# Reshaping an antibody interface against a DUF3349 protein

The starting design was an antibody Fv set against a mostly helical surface of a DUF3349 domain-containing protein from Planctomycetota. All structures were computed, and each effect came from comparing predicted interfaces, not from measurement.

Target sequence: MADDKTPEGNEVPDGAAGFPLIPPELGVHPLLLAVLHAYVFLDGSEPNIVNPAAADEAMEYLITYLQRLGGAELRRVKEDLATLAAFGKDEGWPKHAVRFLQDFLNANEIGRTP

Starting design: VH: EVKLEESGGGLVQPGGSMKLSCAASGFTFSDRWMDWVRQSPEKGLEWVAEIRDEKNNYAIHYAESVKGRFTVSRDDSKSSVYLQMNSLRAEDTGIYYCSGFPEDYWGQGTLVTVSA VL: QVVLTQSPGIMSASPGEKVTITCSASSSVFFVYWFQQKPGTSPKLWIYSTKNLASGVPARFRGSGSGTSYSLTISRMEAEDAATYYCQQEYSLPYTFGGGTKLEIK

Computed backbone of the complex, before any changes:
């Protein structure tokens, strides 16, 4: 998710999780990036930044809407996540961050066929 | 098809040295991060070291228990990763596995016994 | 470093029983990996990223948890499930494993 250090850059409070800025050249859909950033902030921030129960509820709403993905849109999201995971590995992100991107859809049961 | 094969283990006295090798086949080795993990009856599974790929400038990380005594290296032209172990101690005894990232390939392991 | 504490250390279960093995982390991790190991063999990835079954793992296995509390559950124990199970975290260096849970068949 984040590396072993707090997110670098602007005035991010201690204990807040962040997703690094992704170059536009990767062609990853900006809505996917926005959702991933929100998810990481909710899931990875310390309890003094984000209340865990409230975070769980917010993430459930995000996942509920993502479960409406199908067809071409789901294929695009799968491709974009793969591109992003490869980018993160090449950038030397922590293993857990790369695996999070690789497993995001499966871990949240998005796009599984019965 | 994918194969990781560790070798170089054996019996060694405390304070001695030993070099382990792990040969890979059946996948593209050069873009994988590689780890050494060891296992003993007393401590179970312990991560030992990581060496990353060329794009990550071959970055290396060690477990605190081995830092300064062990050196991990790789040779992409031979699809191999190595573990040089110096100043060996009884607590270094165990089966040493290599494994790959992002896919979790594990070899059969090679036994290292450090005993007077 | 993050310490993973597995509970119980050893347990027995009869065929058909529900089994739950826990893995408690000393600080938050995002997810854990579970490995199955039988005597004389290498550990095998069993459950990845907390919830996802590795290829070939029977559907009776389930992983769950978040934060500092994770579990592996077998809905109905079978003889082939007797093994030692380890959890692992890759969130922060040094990467760490739990101490293992030896699951025996009664």
């Amino acid at each position: 998710m984040a590396d072993d250090k707090t997110p670098e850059g602007n005035e991010v409070p201690d204990g807040a999780a962040g997703f690094p800025l992704i170059p536009p050249e990767l062609g990853v859909h900006p809505l996917l990036l926005a959702v991933l950033h929100a998810y990481v902030f909710l899931d990875g921030s310390e309890p003094n930044i984000v209340n865990p129960a409230a975070a769980d509820e917010a993430m459930e709403y995000l996942i509920t809407y993502l479960q409406r993905l199908g067809g071409a849109e789901l294929r695009r999201v799968k491709e974009d996540l793969a591109t992003l995971a490869a980018f993160g590995k090449d950038e030397g992100w922590p293993k857990h961050a790369v695996r999070f991107l690789q497993d995001f859809l499966n871990a949240n049961e998005i796009g599984r066929t019965p | 098809e994918v194969k990781l094969e560790e070798s170089g283990g054996g019996l060694v006295q405390p304070g001695g040295s030993m070099k382990l090798s792990c040969a890979a086949s059946g996948f593209t080795f050069s873009d994988r991060w590689m780890d050494w993990v060891r296992q003993s009856p007393e401590k179970g599974l312990e991560w030992v070291a990581e060496i990353r790929d060329e794009k990550n400038n071959y970055a290396i990380h060690y477990a605190e228990s081995v830092k300064g005594r062990f050196t991990v290296s790789r040779d992409d032209s031979k699809s191999s990763v190595y573990l040089q172990m110096n100043s060996l101690r009884a607590e270094d005894t165990g089966i040493y596995y290599c494994s790959g990232f992002p896919e979790d390939y594990w070899g059969q392991g090679t036994l290292v016994t450090v005993s007077a | 470093q993050v310490v993973l504490t597995q509970s119980p250390g050893i347990m027995s279960a009869s065929p058909g029983e529900k089994v739950t093995i826990t893995c408690s982390a000393s600080s938050s991790v995002f997810f854990v990996y579970w490995f199955q190991q039988k005597p004389g063999t290498s550990p095998k990835l069993w459950i990845y990223s907390t919830k996802n079954l590795a290829s070939g793992v029977p559907a009776r296995f389930r992983g769950s948890g978040s934060g500092t509390s994770y579990s592996l559950t077998i809905s109905r124990m079978e003889a082939e499930d007797a093994a030692t199970y380890y959890c692992q975290q890759e969130y922060s260096l040094p990467y760490t494993f739990g101490g293992g849970t030896k699951l025996e068949i009664k």

Numbering runs sequentially along each chain, without an antibody numbering scheme. Binder residues are marked heavy or light, and all others belong to the target.

At the center, target K95 formed salt bridges with heavy D35 and E50, and target R99 with heavy D104 and light E90. Heavy F101 lay against both. On one side, CDR-H2 held the target around K89, D90 and G92. On the other, the light chain covered target H96, F100 and D103.

## The basic center and its flanks

The first mutant combined heavy D35→Y, at a salt bridge to target K95, with light Y48→T, at a framework position resting on target D103. It was predicted to bind more avidly than the start and became the working design.

Heavy Y35 packed against K95, which exchanged its salt bridge to heavy E50 for one to light E90. Light T48 hydrogen-bonded to D103. A small hydroxyl-bearing side chain may suit that carboxylate, although either substitution could have supplied the gain.

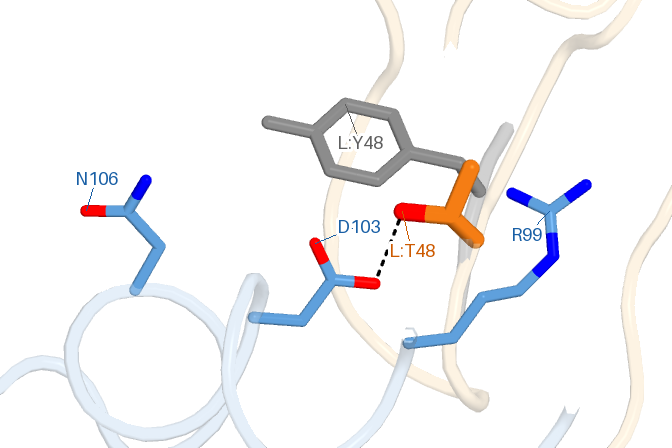
Light Y48→T beside target R99, D103 and N106, with the old side chain gray, the new one orange and target residues blue. In every panel, a dashed line is a polar contact in that particular model; the text goes by what most predictions agree on, which may be fewer bonds.

Heavy R52, which hydrogen-bonded to the backbone of target G92 and W93, was changed together with light Y91, which leaned on target H96. Heavy R52→H with light Y91→F greatly weakened predicted binding, and neither was kept.

Light F91 still touched H96, but heavy H52 made no lasting contact. Histidine probably could not reach the backbone carbonyls available to arginine, making it the likelier cause.

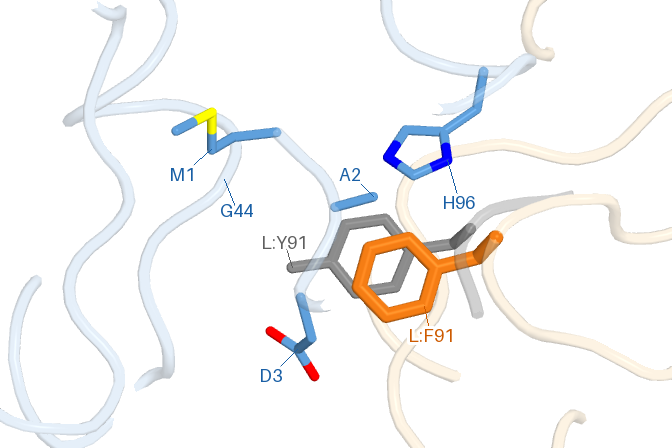
Light Y91→F with target H96, G44 and the N-terminal residues M1 to D3.

Next the binder was changed by heavy F101→K and light S28→N. The phenylalanine had packed against target K95, V98 and R99, while the serine had no stable partner. What followed for modelled binding was severe impairment, so the working design stood.

The mutant could not be placed reliably, leaving its contacts unknown. Replacing a nonpolar ring with a positive charge between two basic target residues plausibly cost packing and added repulsion.

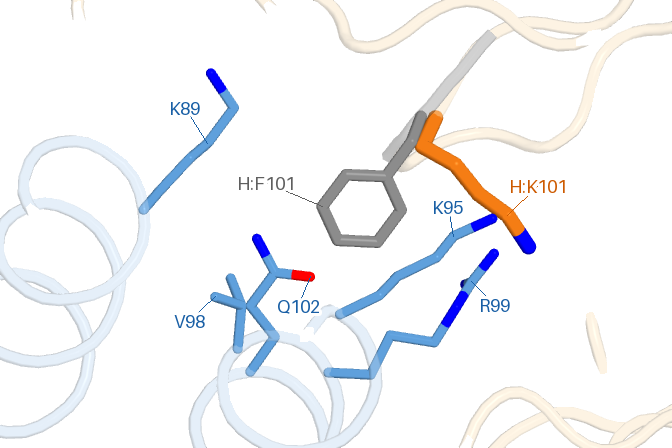
Heavy F101→K, laid onto the earlier design's pose, among target K89, K95, V98, R99 and Q102.

Heavy D53→N altered an aspartate that paired with target K89 but also sat near the like charge of D90. It seemed to diminish predicted affinity and was dropped.

The asparagine only grazed those residues, and contacts from heavy Y35 to K95 and heavy R52 to W93 disappeared. In this background, the salt bridge may have been worth more than relief from repulsion.

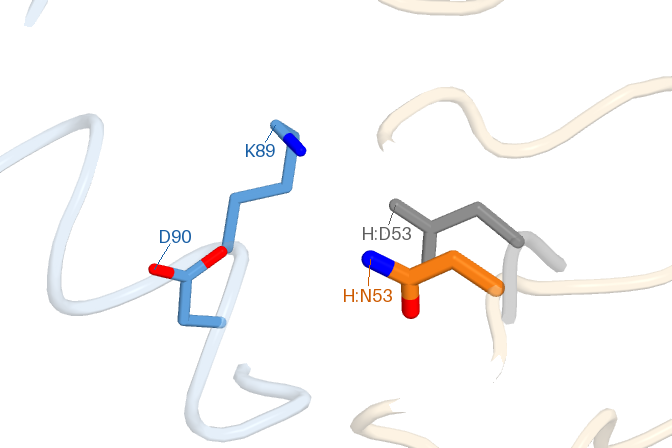
Heavy D53→N beside target K89 and D90.

## Along the helix from target H96 to N108

Light F31→A removed a CDR-L1 ring that rested on target F100. This mutant was expected to bind more tightly than the working design, and the alanine was carried forward.

Light A31 had no persistent contact, but CDR-L2 gained hydrogen bonds from light K51 to target N108 and from light N52 to D103. Removing bulk may have let the neighboring loop settle against the helix.

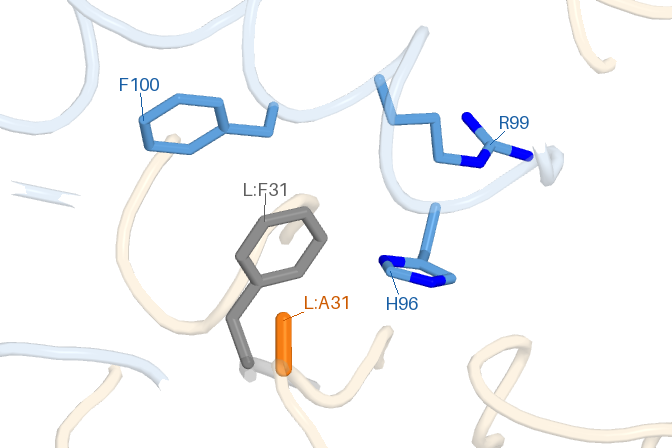
Light F31→A near target H96, R99 and F100.

Heavy R32→F replaced a residue that merely brushed target K89, while light Y33→N replaced a ring lying against R99. Together they improved computed binding, and both joined the working design.

Each new residue touched much what its predecessor had. Nearby, light T48 gained packing against R99, and the backbone of heavy P102 hydrogen-bonded to target Q102. A smaller side chain at light 33 may have made room around R99, though the heavy substitution could also have contributed.

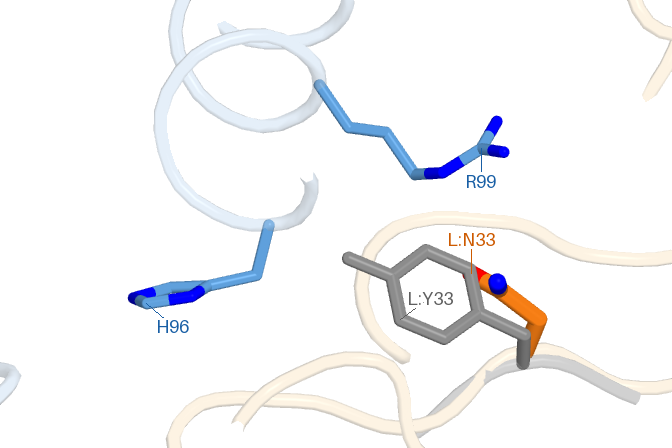
Light Y33→N beside target H96 and R99.

Light N33→Y and light T48→Y then restored two starting tyrosines. Both outgoing residues had touched target R99, and the threonine also hydrogen-bonded to D103. The predicted consequence was a large loss of binding, and the smaller residues stayed.

Light Y33 still met R99, while light Y48 lay against D103 and hydrogen-bonded to N106. However, the salt bridge from heavy D104 to R99 was lost. The two rings probably crowded this region, at a cost that new contacts did not repay.

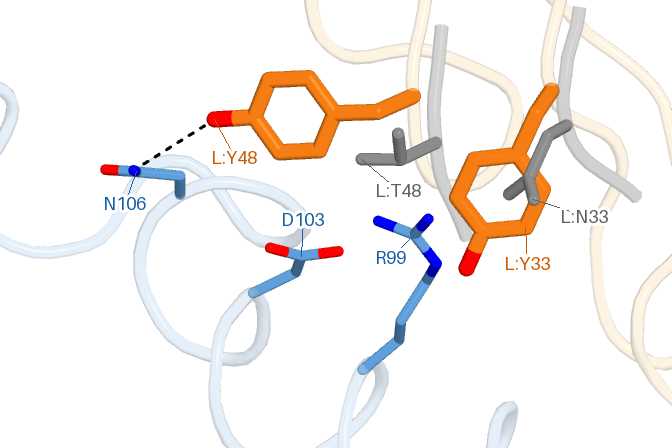
Light T48→Y and light N33→Y with target R99, D103 and N106.

Heavy P102 packed against target K89 and bonded through its backbone to Q102, while light Y91 contacted H96. Heavy P102→L with light Y91→W appeared to lower modelled affinity, and the pair was set aside.

Heavy L102 shifted its packing and backbone bond to R99. Light W91 stayed on H96, but light F30 lost touch with that histidine. Losing proline's rigidity in CDR-H3 or adding tryptophan's bulk could each explain the decline.

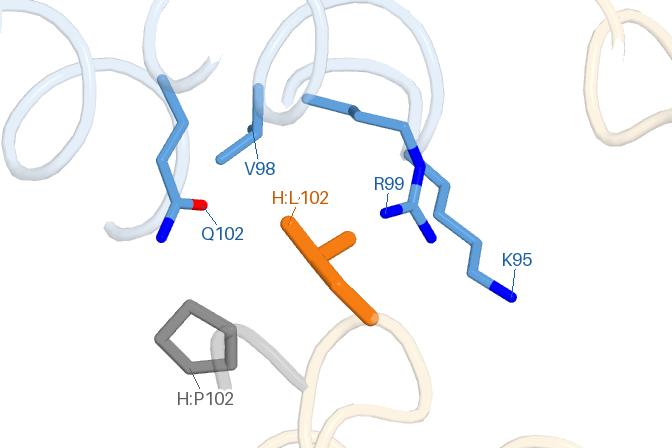
Heavy P102→L, with the old binder laid onto the new pose, near target K95, V98, R99 and Q102.

Heavy K55→N and light S28→T affected a salt bridge to target D90 and a glancing contact with E46, respectively. The mutant was predicted to bind about as well as the working design, which was retained.

Heavy N55 packed against D90 and hydrogen-bonded to it, while light T28 found no regular partner. A neutral donor apparently could stand in for the charge.

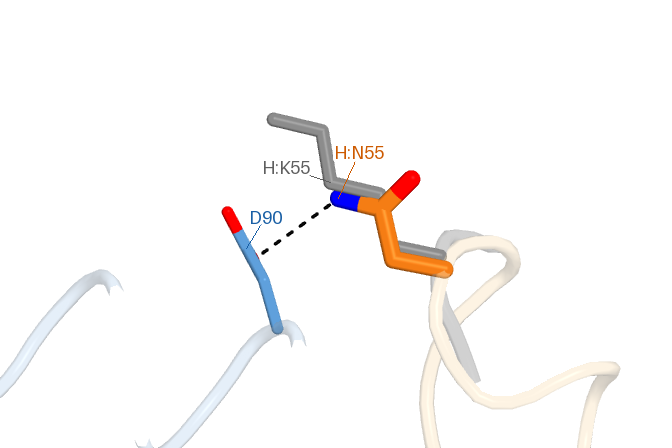
Heavy K55→N beside target D90.

Light N33→W enlarged a side chain that lay against target R99. The substitution weakened predicted binding and was not kept.

Tryptophan still touched R99, but light T48 no longer did, and light F30 lost its packing against target G44 and H96. This single change supported the inference that a large ring at light 33 displaces its neighbors.

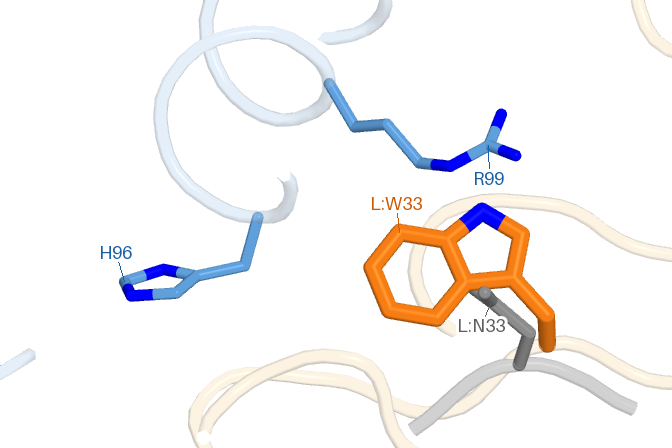
Light N33→W with target H96 and R99.

The binder was next altered by light T48→V and light S49→E. Both original hydroxyls had hydrogen-bonded to target D103, and the threonine also touched R99. Computed binding was impaired, so both hydroxyls were retained.

The new side chains each packed against R99 and D103 without those hydrogen bonds, and light K51 lost its bond to N108. Valine's side chain cannot donate a hydrogen bond and glutamate brings a like charge, so both probably suited D103 poorly.

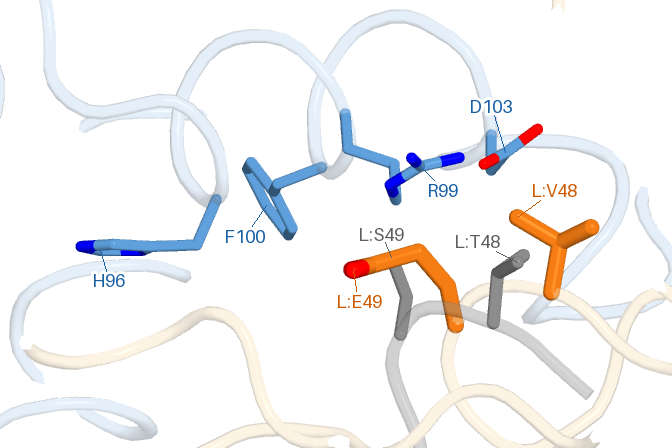
Light S49→E and light T48→V among target H96, R99, F100 and D103.

## Around target K95 and the preceding loop

Heavy Y35 lay against target K95, while light E90 formed salt bridges with K95 and R99. Heavy Y35→D with light E90→D seemed to leave predicted affinity intact, and the working design was unchanged.

Heavy D35 and E50 now paired with K95. Light D90 kept the bridge to R99 and gained a backbone hydrogen bond with H96. These gains may have balanced losses elsewhere, including the bond from heavy R52 to W93.

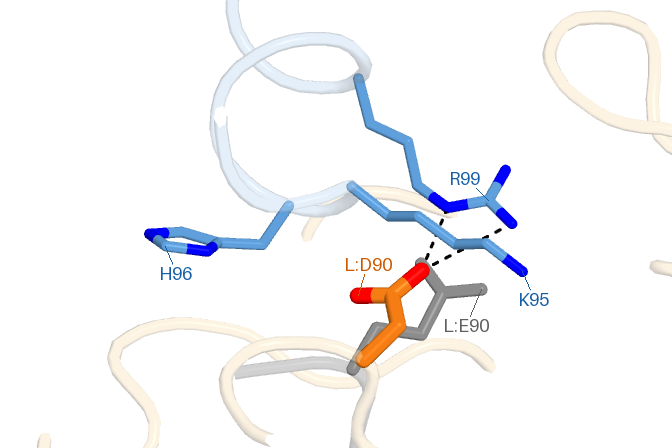
Light E90→D beside target K95, H96 and R99.

Heavy R52→H and heavy F101→M replaced the arginine holding the backbone of target G92 and W93 and the ring covering K95, V98 and R99. This mutant was expected to bind far less avidly than the working design and was discarded.

No dependable placement emerged, so contacts could not explain the result. Both positions had featured in earlier large losses, suggesting that they anchor the interface, although neither was changed alone.

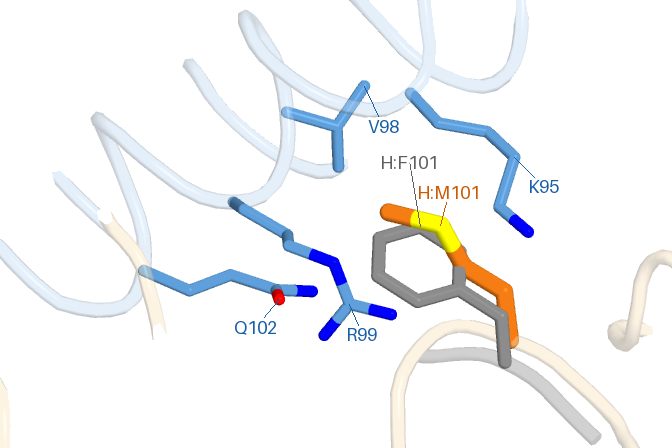
Heavy F101→M with target K95, V98, R99 and Q102.

Light Y91→R exchanged the ring against target H96 for a long, charged side chain. It had essentially no effect on modelled binding and was not adopted.

Arginine also packed against H96, suggesting that this contact did not require an aromatic ring.

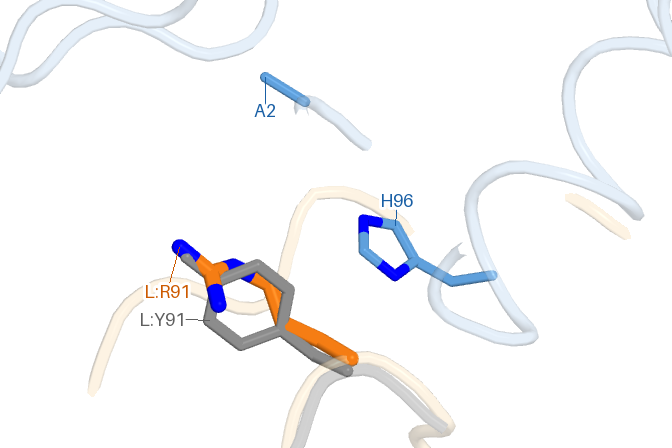
Light Y91→R near target A2 and H96.

Heavy D53→N was tried again in the updated working design, where the aspartate still paired with target K89 near D90. What followed for predicted binding was no net effect, and the aspartate stayed.

Heavy N53 only brushed K89, while heavy N56 moved a hydrogen bond from the backbone of target G92 to that of D90. Given the earlier loss, the salt bridge's value apparently depended on the surrounding design.

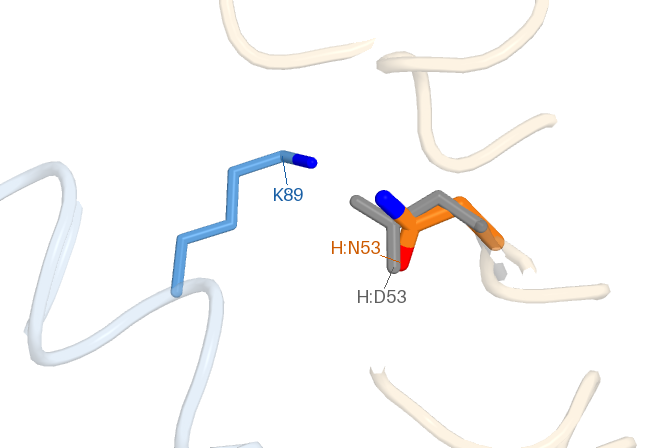
Heavy D53→N beside target K89.

Heavy Y35→E and heavy K55→R changed the ring against target K95 and the lysine paired with D90. Computed affinity appeared about the same, and neither was carried forward.

Heavy E35 formed a salt bridge with K95, and heavy R55 preserved the one with D90. K95 seemed able to accept either an acid at its charged tip or a ring along its side chain.

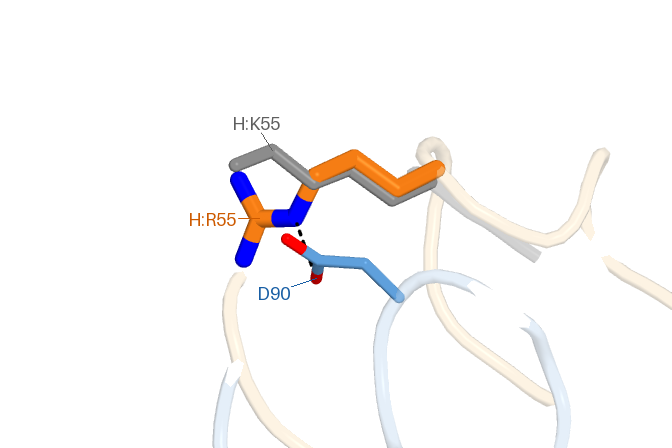
Heavy K55→R beside target D90.

## The interface as a whole

The best design carried heavy R32→F and D35→Y with light F31→A, Y33→N and Y48→T. It was predicted to bind far better than the start, with a confidently modelled interface.

Final design: VH: EVKLEESGGGLVQPGGSMKLSCAASGFTFSDFWMYWVRQSPEKGLEWVAEIRDEKNNYAIHYAESVKGRFTVSRDDSKSSVYLQMNSLRAEDTGIYYCSGFPEDYWGQGTLVTVSA VL: QVVLTQSPGIMSASPGEKVTITCSASSSVFAVNWFQQKPGTSPKLWITSTKNLASGVPARFRGSGSGTSYSLTISRMEAEDAATYYCQQEYSLPYTFGGGTKLEIK

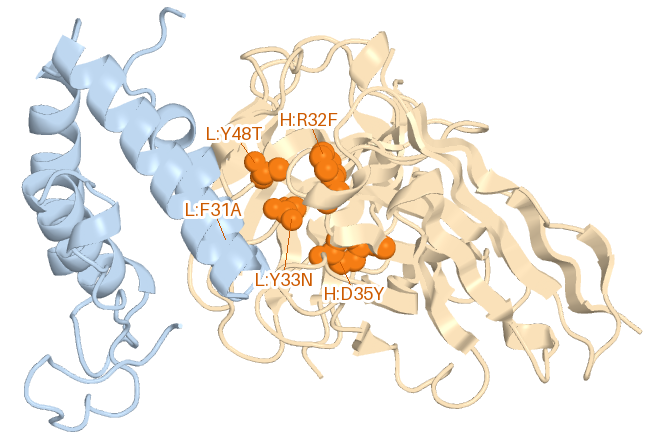
The whole final complex, with the target pale blue, the binder pale orange and side chains that differ from the start as orange spheres.

The predictions favored surrounding target K95 and R99 with both packing and negative charge: rings at heavy W33 and F101, and acids at heavy D104 and light E90. They also favored a long hydrogen-bond donor, heavy R52, for the backbone of target G92 and W93. Along the helix they preferred small side chains, with alanine at light 31, asparagine at light 33, and hydroxyls at light 48 and 49 facing target D103.

There was more latitude at heavy 35 (tyrosine or an acid), heavy 55 (a basic residue or asparagine) and light 91 (tyrosine or arginine), while aspartate was the safer choice at heavy 53. Though often based on paired substitutions, the predictions argued against shortening heavy R52, replacing the ring of heavy F101, putting bulky rings at light 31, 33 or 48, and trading the hydroxyls beside target D103 for nonpolar or acidic groups.